# A nanobody against Mycoplasma ribonuclease P protein

The starting design was a 114-residue nanobody directed at the protein component of Mycoplasma ribonuclease P, the enzyme that trims the 5′ leader from precursor tRNA. All structures and binding outcomes described here were computed, and none was measured. Residues are numbered sequentially along each chain, without an antibody numbering scheme.

Target sequence: MKKKYRLRKITEFKEVLRKGKSIKTSNLIFIYLPKQINKENSKNNIKIGIIIPKKKCKKAVDRNYLKRVIWAIHSNIQLNNLPSCFSIFLYTSYFYSRYQYKKIDFLAIEKDIKKIYSILLKKCS

Starting nanobody: QVQLVESGGGLVQAGGSLRLSCAASGSDIFFPRMGWYRQAPGKQRELVAAISYFGDTEYADSVKGRFTLSRDNAKNTVYLQMNSLKPEDTAVYYCNVRGDEDYWGQGTQVTVSS

The nanobody sat where a basic helix of the target runs into a strand. In CDR1, Phe30 hydrogen-bonded through its backbone to target Ser22 and lay against target Ser22, Ile29 and Ile31, while Pro32 rested on target Ser22 and Ile31. Binder Arg33 lay along target Arg18 and hydrogen-bonded to its backbone. In CDR2, Phe54 covered target Leu17, Ile51 and Leu90, and Glu58 formed a salt bridge with target Arg18. In CDR3, Arg98 stretched across target Lys19, Gly20 and Lys21, bonding to the Lys19 backbone, and Gly99 paired backbone to backbone with target Ser22.

Each mutant was made from the best design so far, the incumbent, and compared with it.

1. D56P was predicted to improve binding and became the incumbent. Binder Asp56, in CDR2, had only grazed target Lys14, and proline made no lasting contact with the target. Proline restricts the backbone and may have steadied the loop, but the contacts themselves did not explain the gain.

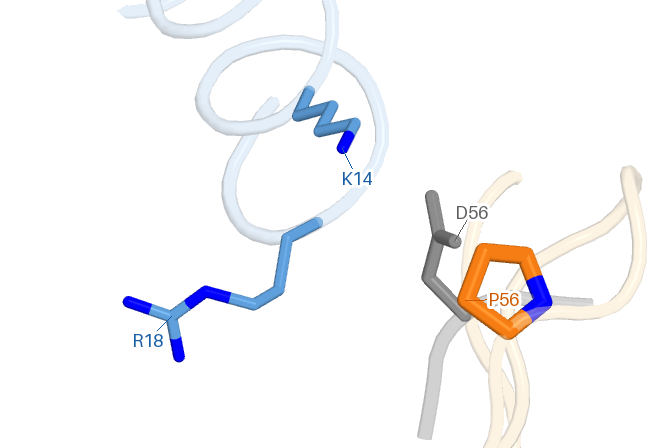
D56P near target Lys14 and Arg18, with the old side chain in gray, the new one in orange and target residues in blue. Dashes in these pictures mark polar contacts in a single prediction; some don't hold up in repeat predictions, and the text doesn't count them.

2. S52T came out ahead in the prediction and was carried forward. Binder Ser52, also in CDR2, had brushed target Leu17 and Arg18, whereas threonine packed against Arg18. Its extra methyl group plausibly filled a small gap beside the arginine's aliphatic stem. Elsewhere, binder Asp28 settled against target Lys24, and binder Phe30 lost a contact with target Leu90.

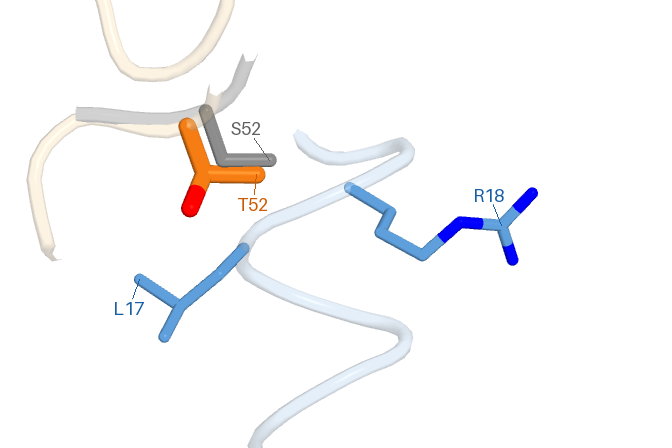
S52T beside target Leu17 and Arg18.

3. R98A was far less likely to bind, by the model, and was discarded. In the incumbent, binder Arg98 hydrogen-bonded to the backbone of target Arg18 and Lys19 and lay across Lys19, Gly20 and Lys21. With alanine, the nanobody could not be placed with confidence. Carbonyls at the end of a helix are good partners for a guanidinium group, which probably explains why an arginine suited this otherwise positive surface.

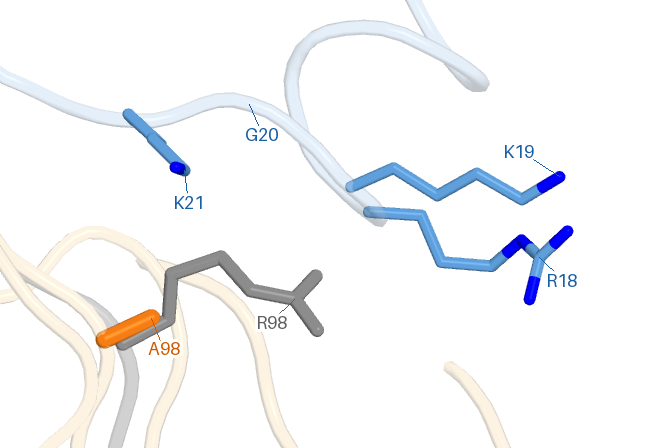
R98A with target Arg18, Lys19, Gly20 and Lys21.

4. With F30G+D100L, predicted affinity decreased sharply. Binder Phe30 had covered target Ser22, Ile29 and Ile31, while binder Asp100, in CDR3, had only skirted target Lys21, Ser22 and Lys123. The mutant had no reliable pose. Removing the aromatic ring from a hydrophobic patch was the likelier cause, although the two mutations were not tested separately.

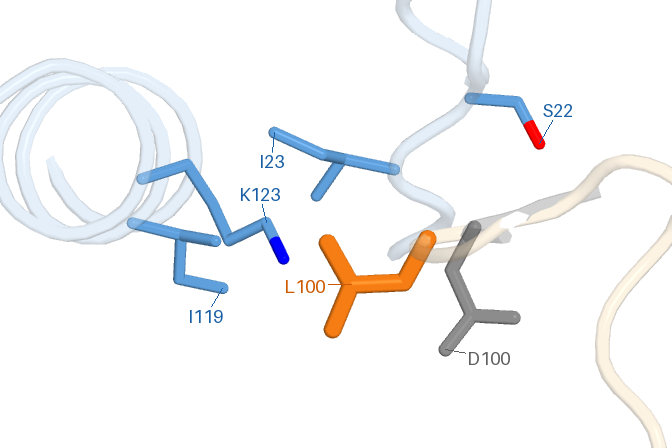
D100L with target Ser22, Ile23, Ile119 and Lys123.

5. I29F+T52G fell far behind in the prediction. Binder Ile29 had made only glancing contact with target Ser22 and Lys24, and binder Thr52 had rested on target Arg18. No dependable arrangement of the complex emerged. Glycine removed the side chain that packed on Arg18 and may have loosened CDR2, but the bulkier residue in CDR1 could also have contributed.

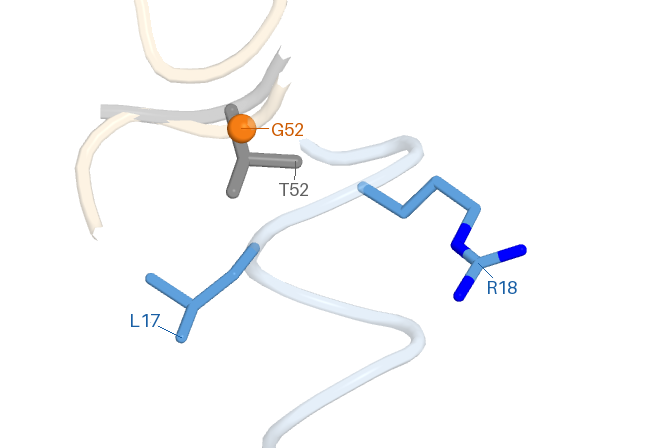
T52G beside target Leu17 and Arg18.

6. T52W was predicted to impair binding severely. The fit of binder Thr52 against target Arg18 gave way to a complex whose geometry was uncertain. Tryptophan can stack well on arginine, but a site that accepted serine and threonine probably had no room for an indole ring.

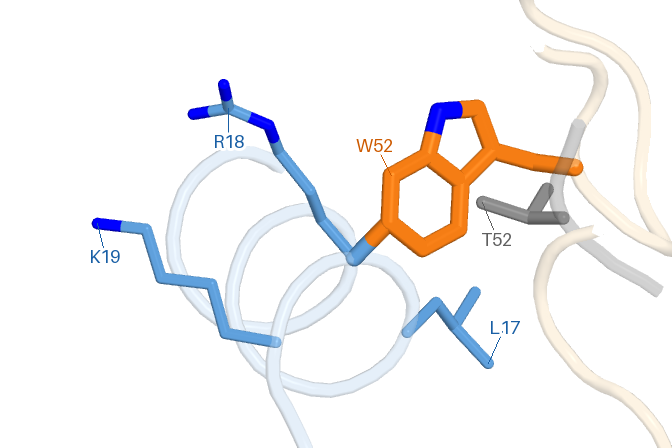
T52W with target Leu17, Arg18 and Lys19.

7. E101Y brought a large decrease in predicted affinity. In the incumbent, binder Glu101 in CDR3 was salt-bridged to target Lys21 and Lys123. Tyrosine merely brushed Lys123. Its hydroxyl can form hydrogen bonds but carries no charge, so the result suggested that these lysines needed a carboxylate.

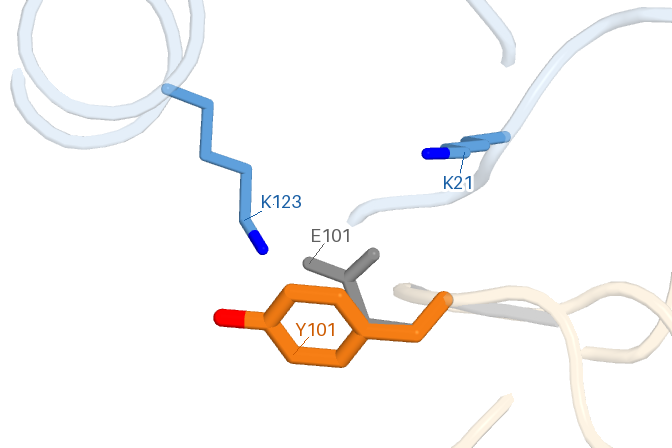
E101Y with target Lys21 and Lys123.

8. D100S was much less likely to bind, by the model. At binder position 100, serine made the same faint contacts as aspartate with target Lys21, Ser22 and Lys123. Farther away, binder Asp28 lost its packing and its salt bridge with target Lys24. That shift, or the removal of a negative charge near lysines, may have mattered in this background, but the local contacts did not account for so large a loss.

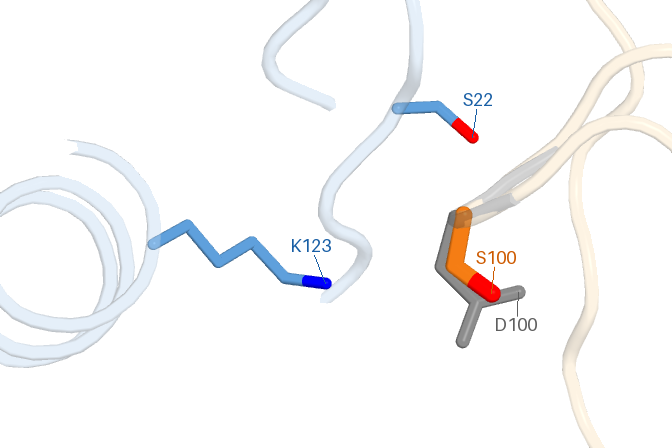
D100S near target Ser22 and Lys123.

9. For E101L, the prediction was again a severe impairment of binding. Leucine could not reproduce the ionic pairing of binder Glu101 with target Lys21 and Lys123, and the model found no convincing pose. An aromatic and an aliphatic replacement had now both fared badly, which strengthened the inference that charge was what this position supplied.

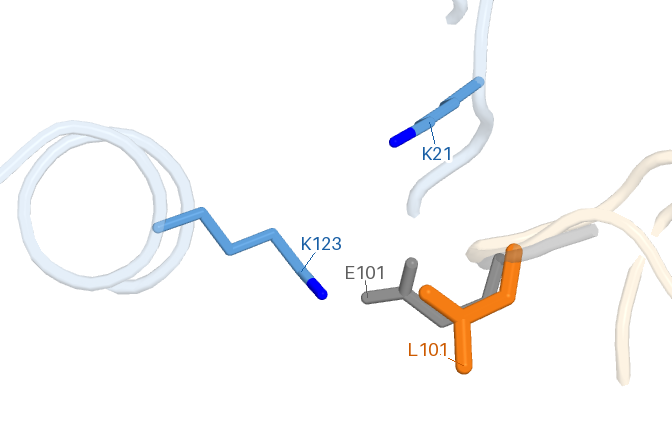
E101L with target Lys21 and Lys123.

10. T52D+E58Q+R98H came out far behind in the prediction, with no trustworthy placement on the target. Binder Thr52 had packed on target Arg18, binder Glu58 had formed a salt bridge with it, and binder Arg98 had bonded to the backbone at the helix end. Aspartate lacks threonine's methyl group, glutamine is uncharged, and histidine has less reach than arginine. The change at 98 might have sufficed, given R98A, but the loss could not be apportioned.

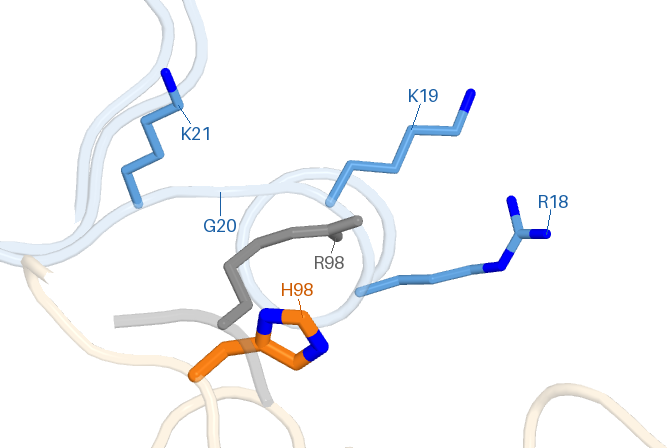
R98H with target Arg18, Lys19, Gly20 and Lys21.

11. F30Y+R33S plainly decreased predicted affinity. Binder Tyr30 kept the phenylalanine's contacts and also reached target Leu90. Binder Ser33 packed on target Arg18 and bonded to its backbone, without the like charge that Arg33 had held nearby, and binder Tyr37 and Ala50 also met Arg18. However, binder Arg98 now had its own charge close to Arg18, and it lost its bond to the target Lys19 backbone and its packing on Gly20 and Lys21. That rearrangement may have outweighed the new contacts, though neither mutation could be singled out.

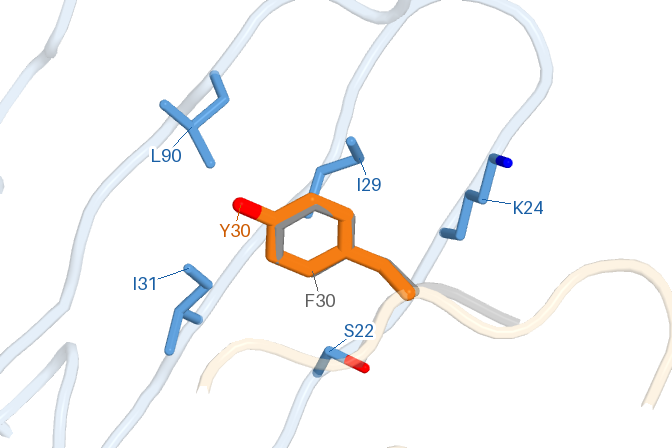
F30Y with target Ser22, Lys24, Ile29, Ile31 and Leu90.

12. I29Q+D100F was more likely to bind, by the model, and replaced the incumbent. Binder Gln29 stayed at the margin, just touching target Lys24. Binder Phe100 went well beyond the aspartate's faint contacts, packing on target Ile23, Ile119 and Lys123 and forming a backbone hydrogen bond with Lys123. Covering this hydrophobic patch was a plausible source of the gain, but a polar residue at the edge of CDR1 may also have helped.

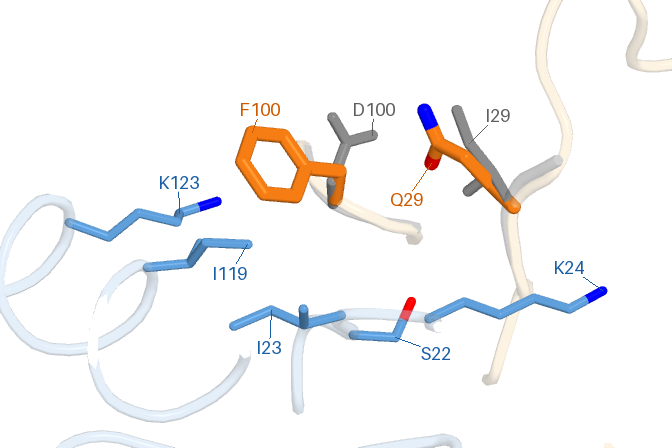
D100F and I29Q with target Ser22, Ile23, Lys24, Ile119 and Lys123.

13. With D28N+P56D+F100S, predicted affinity increased, and the mutant became the incumbent. Binder Asn28 only grazed target Lys24, where aspartate had formed a salt bridge. The restored binder Asp56 brushed target Lys14, and binder Ser100 gave up the phenylalanine's packing for light contact with target Lys21, Ser22 and Lys123. The contact gained elsewhere, binder Thr52 on target Leu17, hardly explained an improvement against these losses. Serine at 100 had fared badly in mutant 8, so its effect apparently depended on the surrounding sequence, and neither Pro56 nor Phe100 was indispensable.

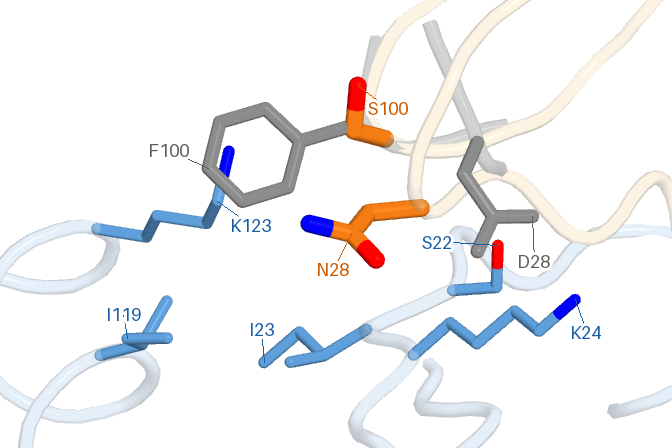
F100S and D28N with target Ser22, Ile23, Lys24, Ile119 and Lys123.

14. P32L+D56T+D102E was predicted to impair binding greatly. Binder Leu32 kept the proline's contact with target Ile31 but exchanged Ser22 for Leu17. Binder Thr56 and Glu102 lost the aspartates' slight contacts with target Lys14 and Lys21, respectively. Binder Phe30 gained packing on target Lys24, but binder Arg33 lost its bond to the target Arg18 backbone, and binder Thr52 came away from Leu17 and Arg18. Replacing the compact, rigid proline may have shifted the binder against the helix, although its effect was not isolated.

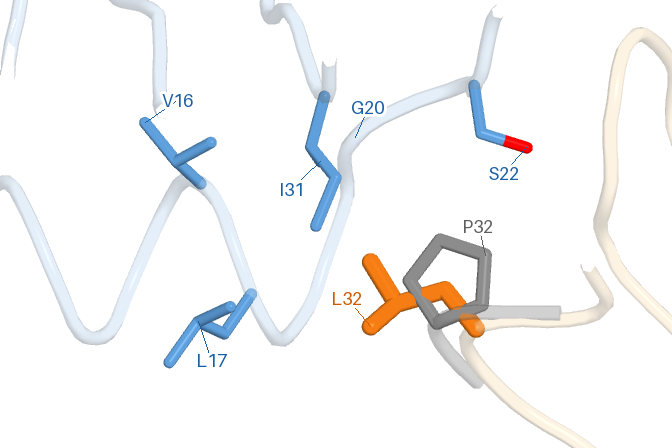
P32L with target Val16, Leu17, Gly20, Ser22 and Ile31.

15. G99E left the design far less likely to bind, by the model. Binder Gly99 had hydrogen-bonded main chain to main chain with target Ser22, and the glutamate mutant could not be positioned reliably. Although an acid might seem suited to a basic target, this close approach probably depended on glycine's small size or backbone freedom.

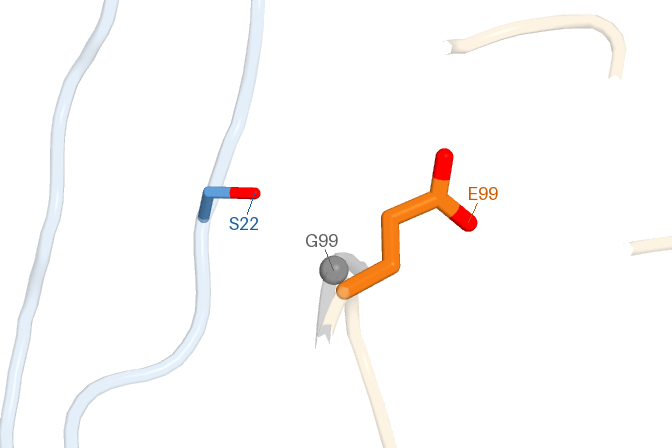
G99E beside target Ser22.

16. Q29L came out plainly behind in the prediction. Binder Leu29 formed a backbone hydrogen bond with target Lys24, which glutamine had only brushed, but neighboring binder Phe30 lost its packing on target Ser22. The bond at the edge may have come at the cost of a more central contact.

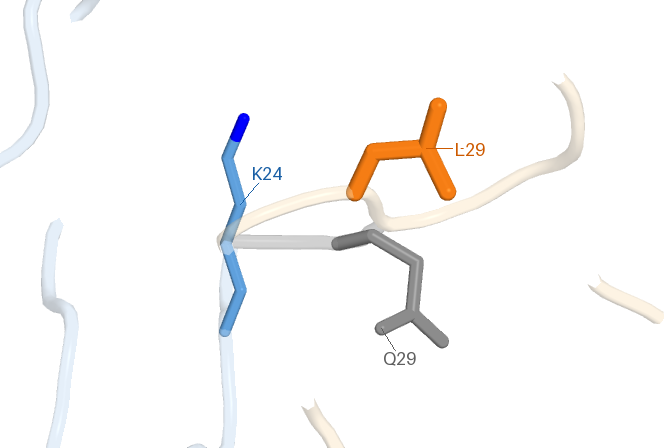
Q29L beside target Lys24.

17. Predicted affinity dropped steeply with Q29F+F54L. Binder Phe29 touched target Lys24 as lightly as glutamine had. Binder Phe54 had spanned target Leu17, Ile51, Pro53 and Leu90, and leucine retained only Leu17. New contacts of binder Ser27 with target Lys24, Pro32 with target Leu17 and Asp56 with target Lys14 did not compensate. Uncovering the hydrophobic patch was the likely cause, though Phe29 had also appeared in the unfavorable mutant 5.

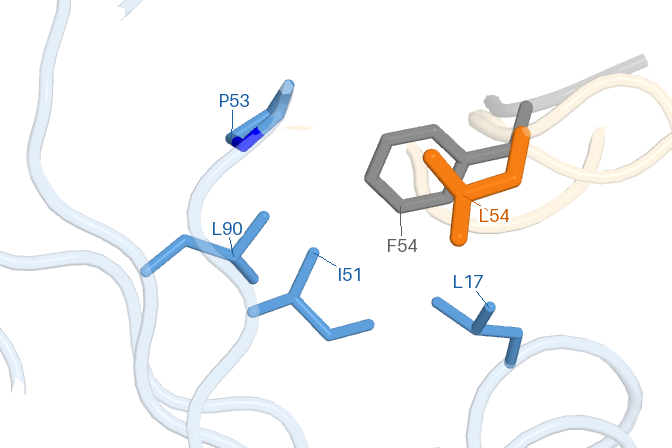
F54L with target Leu17, Ile51, Pro53 and Leu90.

18. T52V left predicted affinity essentially unchanged, and the incumbent was kept. Binder Val52 packed on target Arg18 without retaining the threonine's contact with Leu17, while binder Phe30 gained target Leu90. Valine has nearly the shape of threonine but no hydroxyl, so a small branched side chain seemed to matter more here than hydrogen bonding.

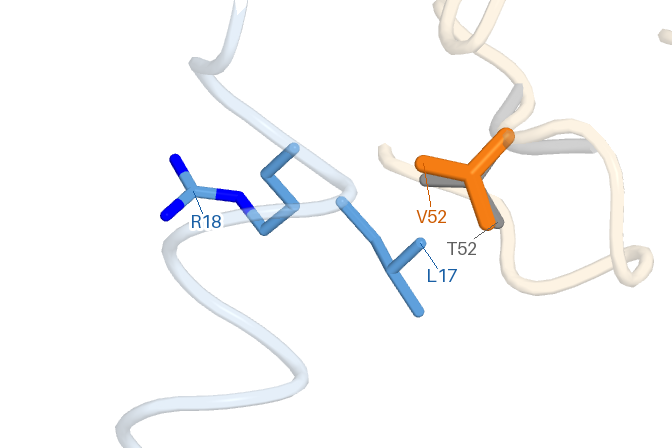
T52V beside target Leu17 and Arg18.

The best design overall was mutant 13, which differed from the start by D28N+I29Q+S52T+D100S. It came out far ahead of the starting nanobody in the prediction, and its interface was modelled with confidence.

Final nanobody: QVQLVESGGGLVQAGGSLRLSCAASGSNQFFPRMGWYRQAPGKQRELVAAITYFGDTEYADSVKGRFTLSRDNAKNTVYLQMNSLKPEDTAVYYCNVRGSEDYWGQGTQVTVSS

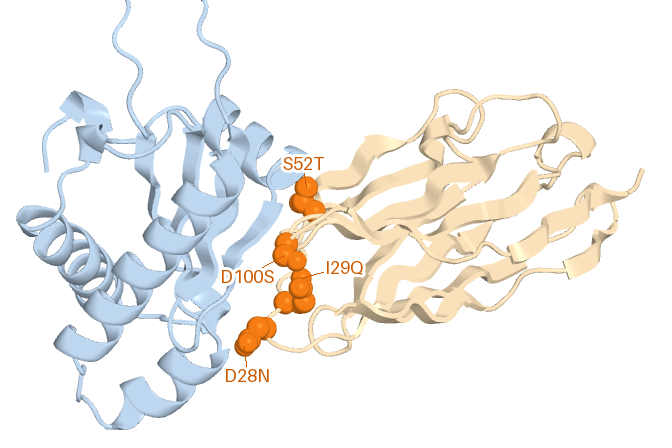
The final complex, with the target in pale blue, the binder in pale orange and the side chains that differ from the start as orange spheres.

On this target, the predictions favored a binder that combined hydrophobic coverage with precisely placed polar groups. Aromatic rings at binder positions 30 and 54 covered the patches around target Ile29 and Ile31 and around Leu17, Ile51, Pro53 and Leu90. Binder Pro32 and Arg33 lay against target Ser22 and Arg18, respectively. The evidence for keeping these four came from combined mutations. Single mutations supported a small branched residue at 52 against target Arg18, arginine at 98 for the backbone at the helix end, glycine at 99 against target Ser22, and glutamate at 101 for target Lys21 and Lys123.

The predictions disfavored bulk at binder positions 52 and 99, shortening 98 and removing the charge at 101. Glutamine was preferred to leucine at 29, while the choices at 28, 56 and 100 were best judged in the context of the whole sequence. Extra contacts at the rim were generally a poor trade when they disturbed those at the center.